Interviewer: The target is pyridoxal phosphate homeostasis protein from Alphaproteobacteria: MGLSDVHARIAKACAEANRPTDDVHLIAVSKVQPLDRVEAVLNAGHRLFGENRVQEAAGKWPDFRERFADVSVHLIGPLQTNKARQAFDLFEAIHSVDRPKLAQTIARLAQEEGRCPDLFIQVNTGEEPQKAGILPDEADPFIAKCRALDLPLRGLMCIPPVEETPSLHFALLKKIADRNGLDGLSMGMSSDFEQAIAFGATHIRVGSAIFGERVPQTE

The starting minibinder is: GKEEKERLRKELKEVEEEIAIFSKILKMLKAMGNGGMIQKMANILILILAELEYLSFILRWKIKQ

Folding the sequences together gives this model.
Amino acid sequence: MGLSDVHARIAKACAEANRPTDDVHLIAVSKVQPLDRVEAVLNAGHRLFGENRVQEAAGKWPDFRERFADVSVHLIGPLQTNKARQAFDLFEAIHSVDRPKLAQTIARLAQEEGRCPDLFIQVNTGEEPQKAGILPDEADPFIAKCRALDLPLRGLMCIPPVEETPSLHFALLKKIADRNGLDGLSMGMSSDFEQAIAFGATHIRVGSAIFGERVPQTE
Amino acid sequence: GKEEKERLRKELKEVEEEIAIFSKILKMLKAMGNGGMIQKMANILILILAELEYLSFILRWKIKQ
Repeated sequence: MGLSDVHARIAKACAEANRPTDDVHLIAVSKVQPLDRVEAVLNAGHRLFGENRVQEAAGKWPDFRERFADVSVHLIGPLQTNKARQAFDLFEAIHSVDRPKLAQTIARLAQEEGRCPDLFIQVNTGEEPQKAGILPDEADPFIAKCRALDLPLRGLMCIPPVEETPSLHFALLKKIADRNGLDGLSMGMSSDFEQAIAFGATHIRVGSAIFGERVPQTE
Repeated sequence: GKEEKERLRKELKEVEEEIAIFSKILKMLKAMGNGGMIQKMANILILILAELEYLSFILRWKIKQ
């Protein structure tokens, strides 16, 4: 496994899908990874990382940015409204915008800061009642509201249900994005990113296939 | 009006029935194996299902208005 193996799998999937490899951005998911593993991936030349939690990212990325100025860090996990200002400081993109209150807060902060991270709207394609994401039948109106707030929408994100065919959810996310003129598709993880590439993914989120088995959280 | 919403609900029900039919066909294709031709046919059916699901979302939204 490892970073080079993941790159080879991406290249193969892109070739099979008749897509340029440059259309697919690999997000190395560094949540709960020891700093030495993250540094090893940085030293291998990789510069795009994903974090699930604002506080974990705050403890990690300021130091790495001093040594690796071209690093880009995305928030790929839930964002509480009260953490939005800190997220503006830490992340180049947020993949978890899924409700009007959060969108309104981001819009206010963007006005105050004169800048905004790129945004992906998270869609609950499985319609799972206790999961994050805007419901699919509310996606079009929510996208329109975000545009009315002048938010910099890059695309959509989904996390398919564990027991369902992920390709159906990837295809559905692409259909919603296409109908709304959004090019970004944040979809596909360690077990299914080749399928996600085939269905148009622009951002894939890969953790343990890059970093190795997760270290127990006793530290 | 009331007649328009009834028409939309009828259309939604028809779309939901089509989704159920194509979902069964996709399940049967996957049970036949993972050969290249079977996977290509499954991918086409997945695209058809995505179109029908999106239509169902539009119809649900229109009924709510």

All structures and binding outcomes here are computed predictions, not measurements.

What happens on changing the binder's glutamate 51 to serine?

Designer: Predicted affinity falls sharply. Glu51, on the binder's second helix, lies against the target's Lys175 and forms a salt bridge with it. Serine is short and uncharged, so it probably supplies neither interaction, and the candidate has no reliable binding pose.

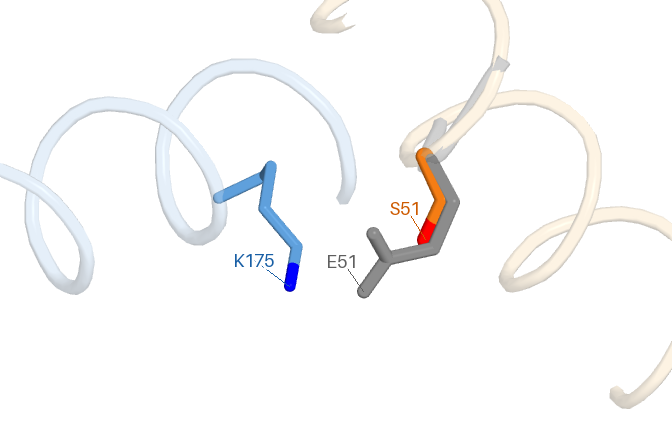
Glutamate 51 to serine, overlaid on the parent's pose near target Lys175, with the old side chain gray, the new one orange and target residues blue. These views use one predicted model apiece and draw its polar contacts as dashes; only those that persist from model to model count as bonds in the text.

Interviewer: What about its neighbor, alanine 50 to leucine?

Designer: That is computed to be strongly unfavorable. Ala50 rests against the target's Ala171, and with leucine the binder cannot be placed with confidence. The likely reason is too little room for a larger side chain.

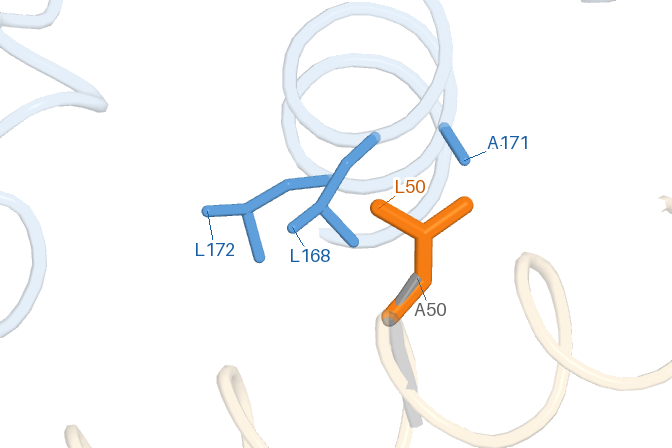
Alanine 50 to leucine, overlaid on the parent's pose near target Leu168, Ala171 and Leu172.

Interviewer: Further along that helix, how does tyrosine 54 to isoleucine fare?

Designer: Predicted binding is greatly reduced. Tyr54 hydrogen-bonds to the target's Asp140 and nestles among that residue, Lys175, Ile176 and Arg179. Isoleucine lacks both ring and hydroxyl, which may explain why no convincing complex emerges.

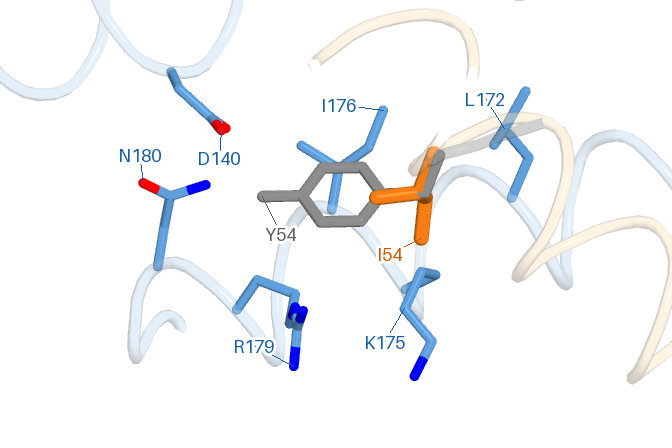
Tyrosine 54 to isoleucine, overlaid on the parent's pose near target Asp140, Lys175, Ile176 and Arg179.

Interviewer: And tyrosine 54 to tryptophan?

Designer: It is predicted to be very harmful, leaving the pose uncertain. An aromatic ring alone seems insufficient: tryptophan is bulkier and cannot offer the target's Asp140 a hydrogen bond with the same geometry.

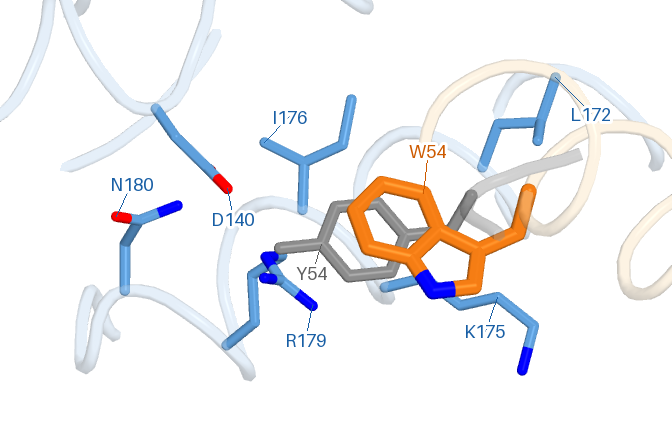
Tyrosine 54 to tryptophan, with target Asp140, Lys175, Ile176 and Arg179.

Interviewer: What does tyrosine 54 to glutamine do?

Designer: The modelled interface deteriorates badly, with no dependable pose. Glutamine can form hydrogen bonds but has no broad ring for packing. Together, these candidates suggest that the site needs tyrosine's combination of shape and polarity.

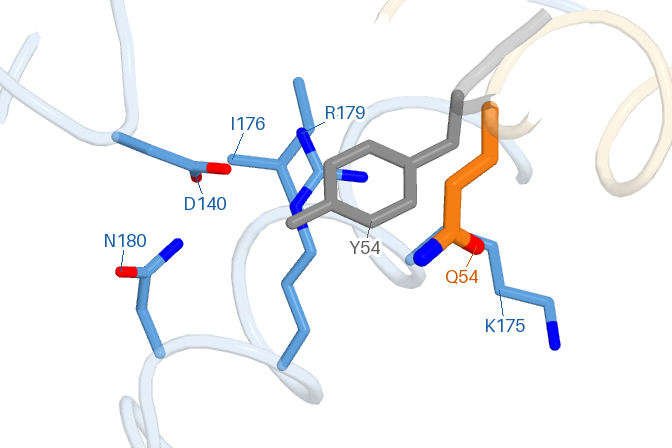
Tyrosine 54 to glutamine, with target Asp140, Lys175, Ile176 and Arg179.

Interviewer: How about asparagine 43 to methionine together with arginine 60 to valine?

Designer: The pair is computed to be highly unfavorable. In the parent's second helix, Asn43 touches the target's Phe199 and Arg60 forms a salt bridge with the target's Glu127. Valine cannot keep that charge pairing, but with simultaneous changes and no trustworthy pose, neither can be singled out.

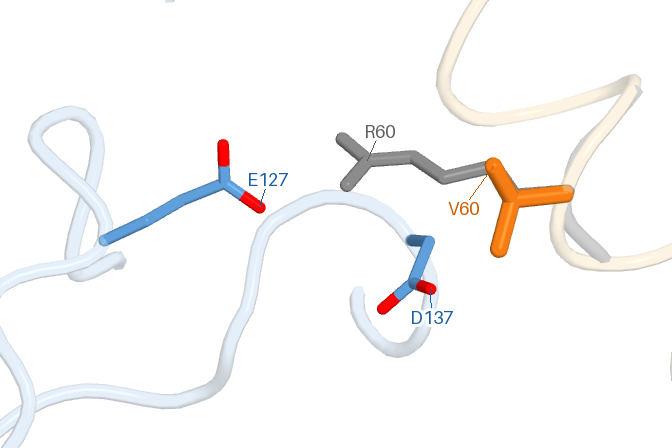
Arginine 60 to valine, overlaid on the parent's pose near target Glu127 and Asp137.

Interviewer: What comes of leucine 45 to threonine with isoleucine 58 to valine?

Designer: Predicted affinity rises substantially, and this candidate becomes the parent. Both positions are on the second helix, and neither original residue has a consistent target contact. Thr45 still has none, while Val58 only grazes the target's Asp140. These contacts do not explain the gain, and the credit belongs to the pair.

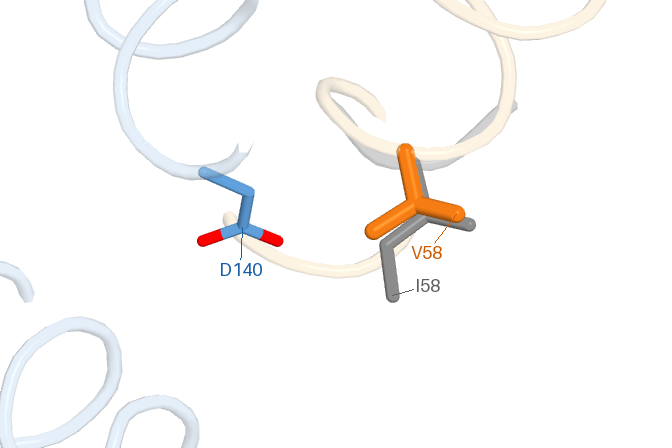
Isoleucine 58 to valine, with target Asp140.

Interviewer: On that parent, what about isoleucine 46 to methionine plus tyrosine 54 to aspartate?

Designer: Predicted binding is severely reduced, and the binder's placement becomes unreliable. Ile46 normally sits against the target's Ser167, Leu168 and Phe199. Aspartate removes the Tyr54 ring and would bring a negative charge near the target's Asp140. That fits the other results at position 54, though methionine may also contribute.

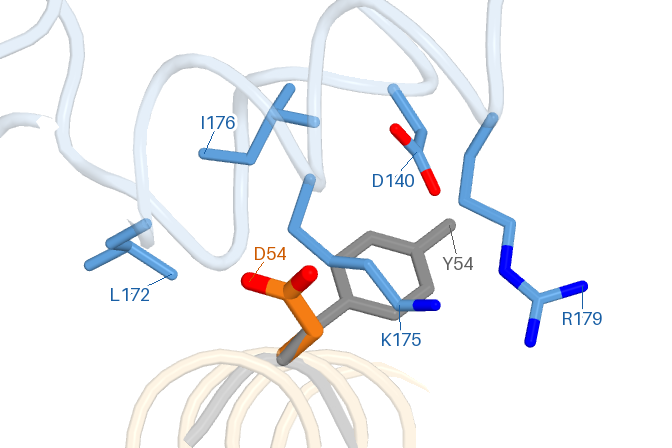
Tyrosine 54 to aspartate, overlaid on the parent's pose near target Asp140, Lys175, Ile176 and Arg179.

Interviewer: On the first helix, how does lysine 30 to glutamate fare?

Designer: It is predicted to be helpful and is carried forward. Lys30 hydrogen-bonds to Thr165 in a target loop. Glu30 also makes a hydrogen bond there and adds packing against the threonine, so a closer fit may account for the gain.

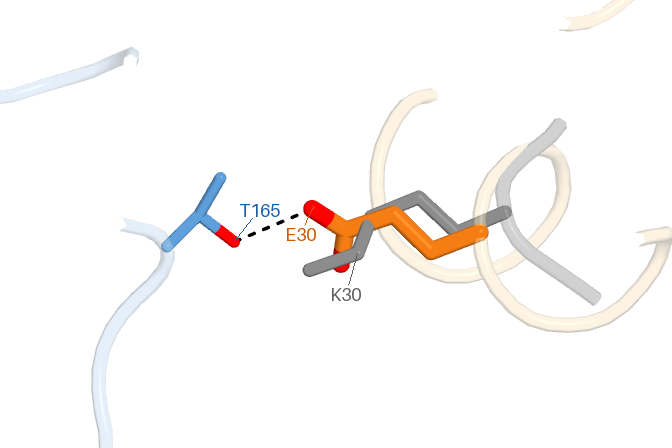
Lysine 30 to glutamate, with target Thr165.

Interviewer: Back on the second helix, what about glutamate 53 to leucine?

Designer: The modelled interface improves, making this the new parent. Glu53 only brushes the target's Leu172, whereas Leu53 settles against the target's Leu168. A nonpolar side chain probably suits this leucine-bearing stretch of target helix better than a carboxylate does.

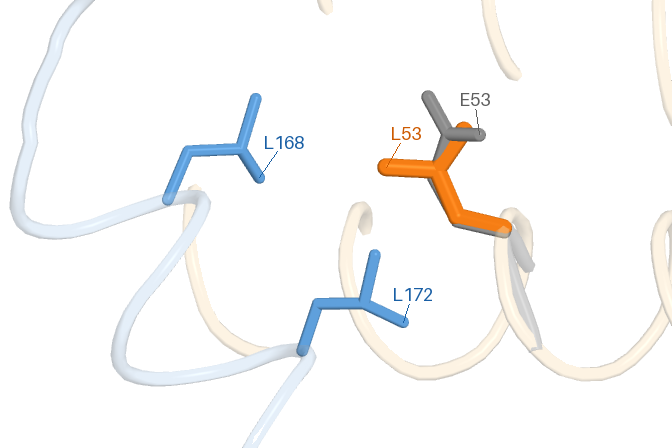
Glutamate 53 to leucine, with target Leu168 and Leu172.

Interviewer: One turn along, what does phenylalanine 57 to leucine do?

Designer: Predicted binding is essentially unchanged, so the parent stays. Phe57 contacts the target's Glu127, Pro136, Asp137 and Leu172, of which leucine keeps only Pro136 and Asp137. Meanwhile, the binder's Arg60 gains packing and a salt bridge with the target's Asp137, which may compensate.

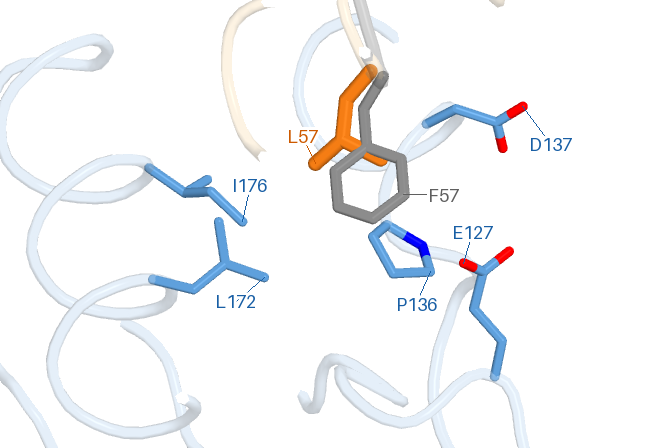
Phenylalanine 57 to leucine, with target Glu127, Pro136, Asp137 and Leu172.

Interviewer: And valine 58 to methionine?

Designer: That is predicted to be harmless, but brings no clear benefit and is not kept. Either side chain only skims the target's Asp140, so the extra length apparently finds nothing more to hold.

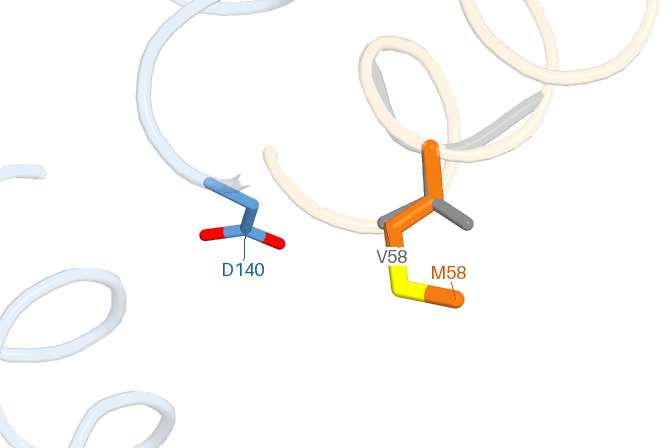
Valine 58 to methionine, with target Asp140.

Interviewer: What happens with glutamate 30 to glutamine?

Designer: Predicted affinity holds about level, and Glu30 remains. Glutamine keeps the hydrogen bond to the target's Thr165 but loses the packing. Neither that packing nor a negative charge therefore seems essential, and the earlier gain may owe more to removing lysine.

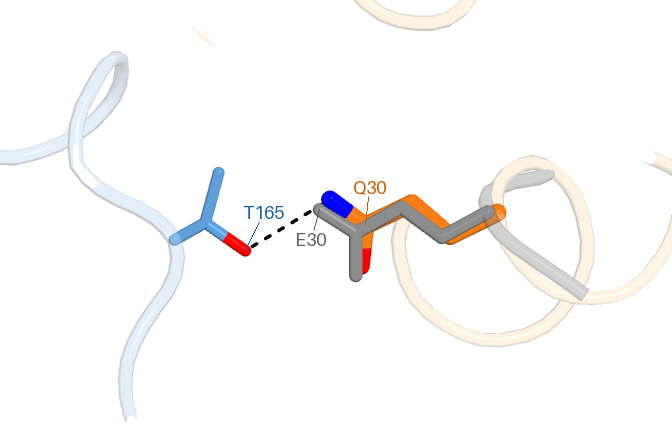
Glutamate 30 to glutamine, with target Thr165.

Interviewer: How about leucine 26 to isoleucine with phenylalanine 57 to isoleucine?

Designer: Together they are computed to be strongly unfavorable. Position 26, on the first helix, hardly reaches the target's Thr165 either way. Ile57 loses the target's Glu127 but retains Pro136, Asp137 and Leu172. Elsewhere, binder Tyr54 loses its packing against target Asp140 while gaining a hydrogen bond to target Arg179, and binder Trp61 loses contact with target Glu138.

Leu57 also gives up the Glu127 contact, so that loss alone is an unlikely cause. Isoleucine branches close to the backbone and may disturb the fit of either helix, so the blame cannot be assigned to one change.

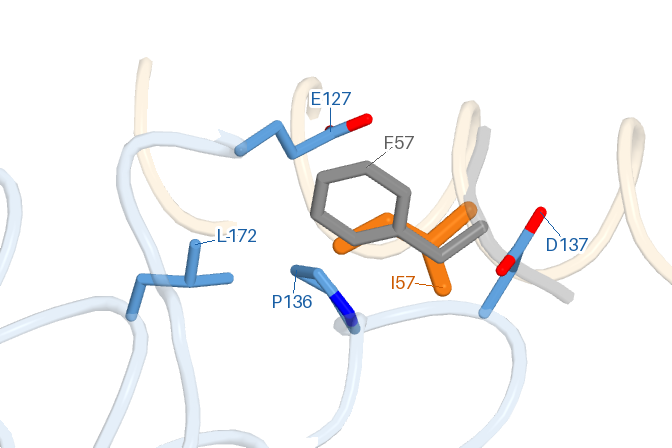
Phenylalanine 57 to isoleucine, with target Glu127, Pro136, Asp137 and Leu172.

Interviewer: What does asparagine 43 to isoleucine do?

Designer: Predicted binding stays much the same, and the parent is retained. Asn43 lies against the target's Phe199, while isoleucine makes only glancing contact. Added hydrophobicity seems to offer little here.

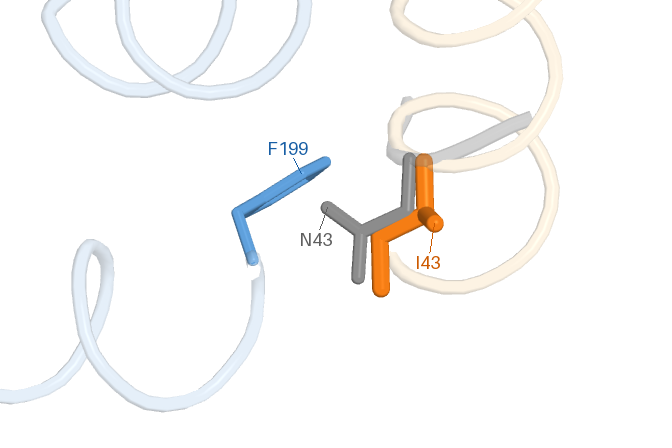
Asparagine 43 to isoleucine, with target Phe199.

Interviewer: Which candidate is best overall?

Designer: The one combining lysine 30 to glutamate, leucine 45 to threonine, glutamate 53 to leucine and isoleucine 58 to valine. Its predicted binding is greatly improved over the start, and its interface is modelled with confidence.

Its sequence is: GKEEKERLRKELKEVEEEIAIFSKILKMLEAMGNGGMIQKMANITILILAELLYLSFVLRWKIKQ

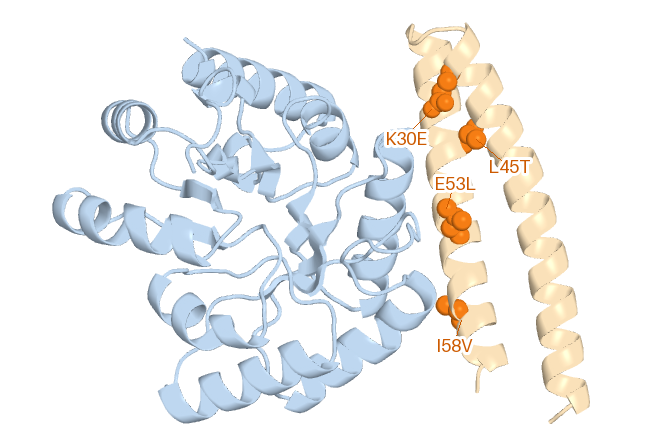
The whole final complex, with the target pale blue, the binder pale orange and side chains that differ from the start as orange spheres.

Interviewer: So what does this target want from a binder?

Designer: The predictions favor a helix carrying a small residue at 50 against target Ala171, glutamate at 51 to pair with target Lys175, and tyrosine at 54 to pack and hydrogen-bond with target Asp140. Beside these, they favor nonpolar packing: binder Ile46, Leu47, Leu49 and Leu53 together cover target Leu168 and Phe199. Further along, binder Phe57 and Trp61 lie against target Pro136 and Pro141, while binder Arg60 and Lys64 supply positive charge to the target's acidic Glu127, Asp137 and Glu138.

On the binder's periphery, they favor glutamate or glutamine over lysine at 30, and Thr45 with Val58 as a pair. Isoleucine at 43, leucine at 57 and methionine at 58 are each tolerated. They argue against bulk at 50, losing the salt bridge at 51 and replacing Tyr54, and against pairing Met43 with Val60 or Ile26 with Ile57.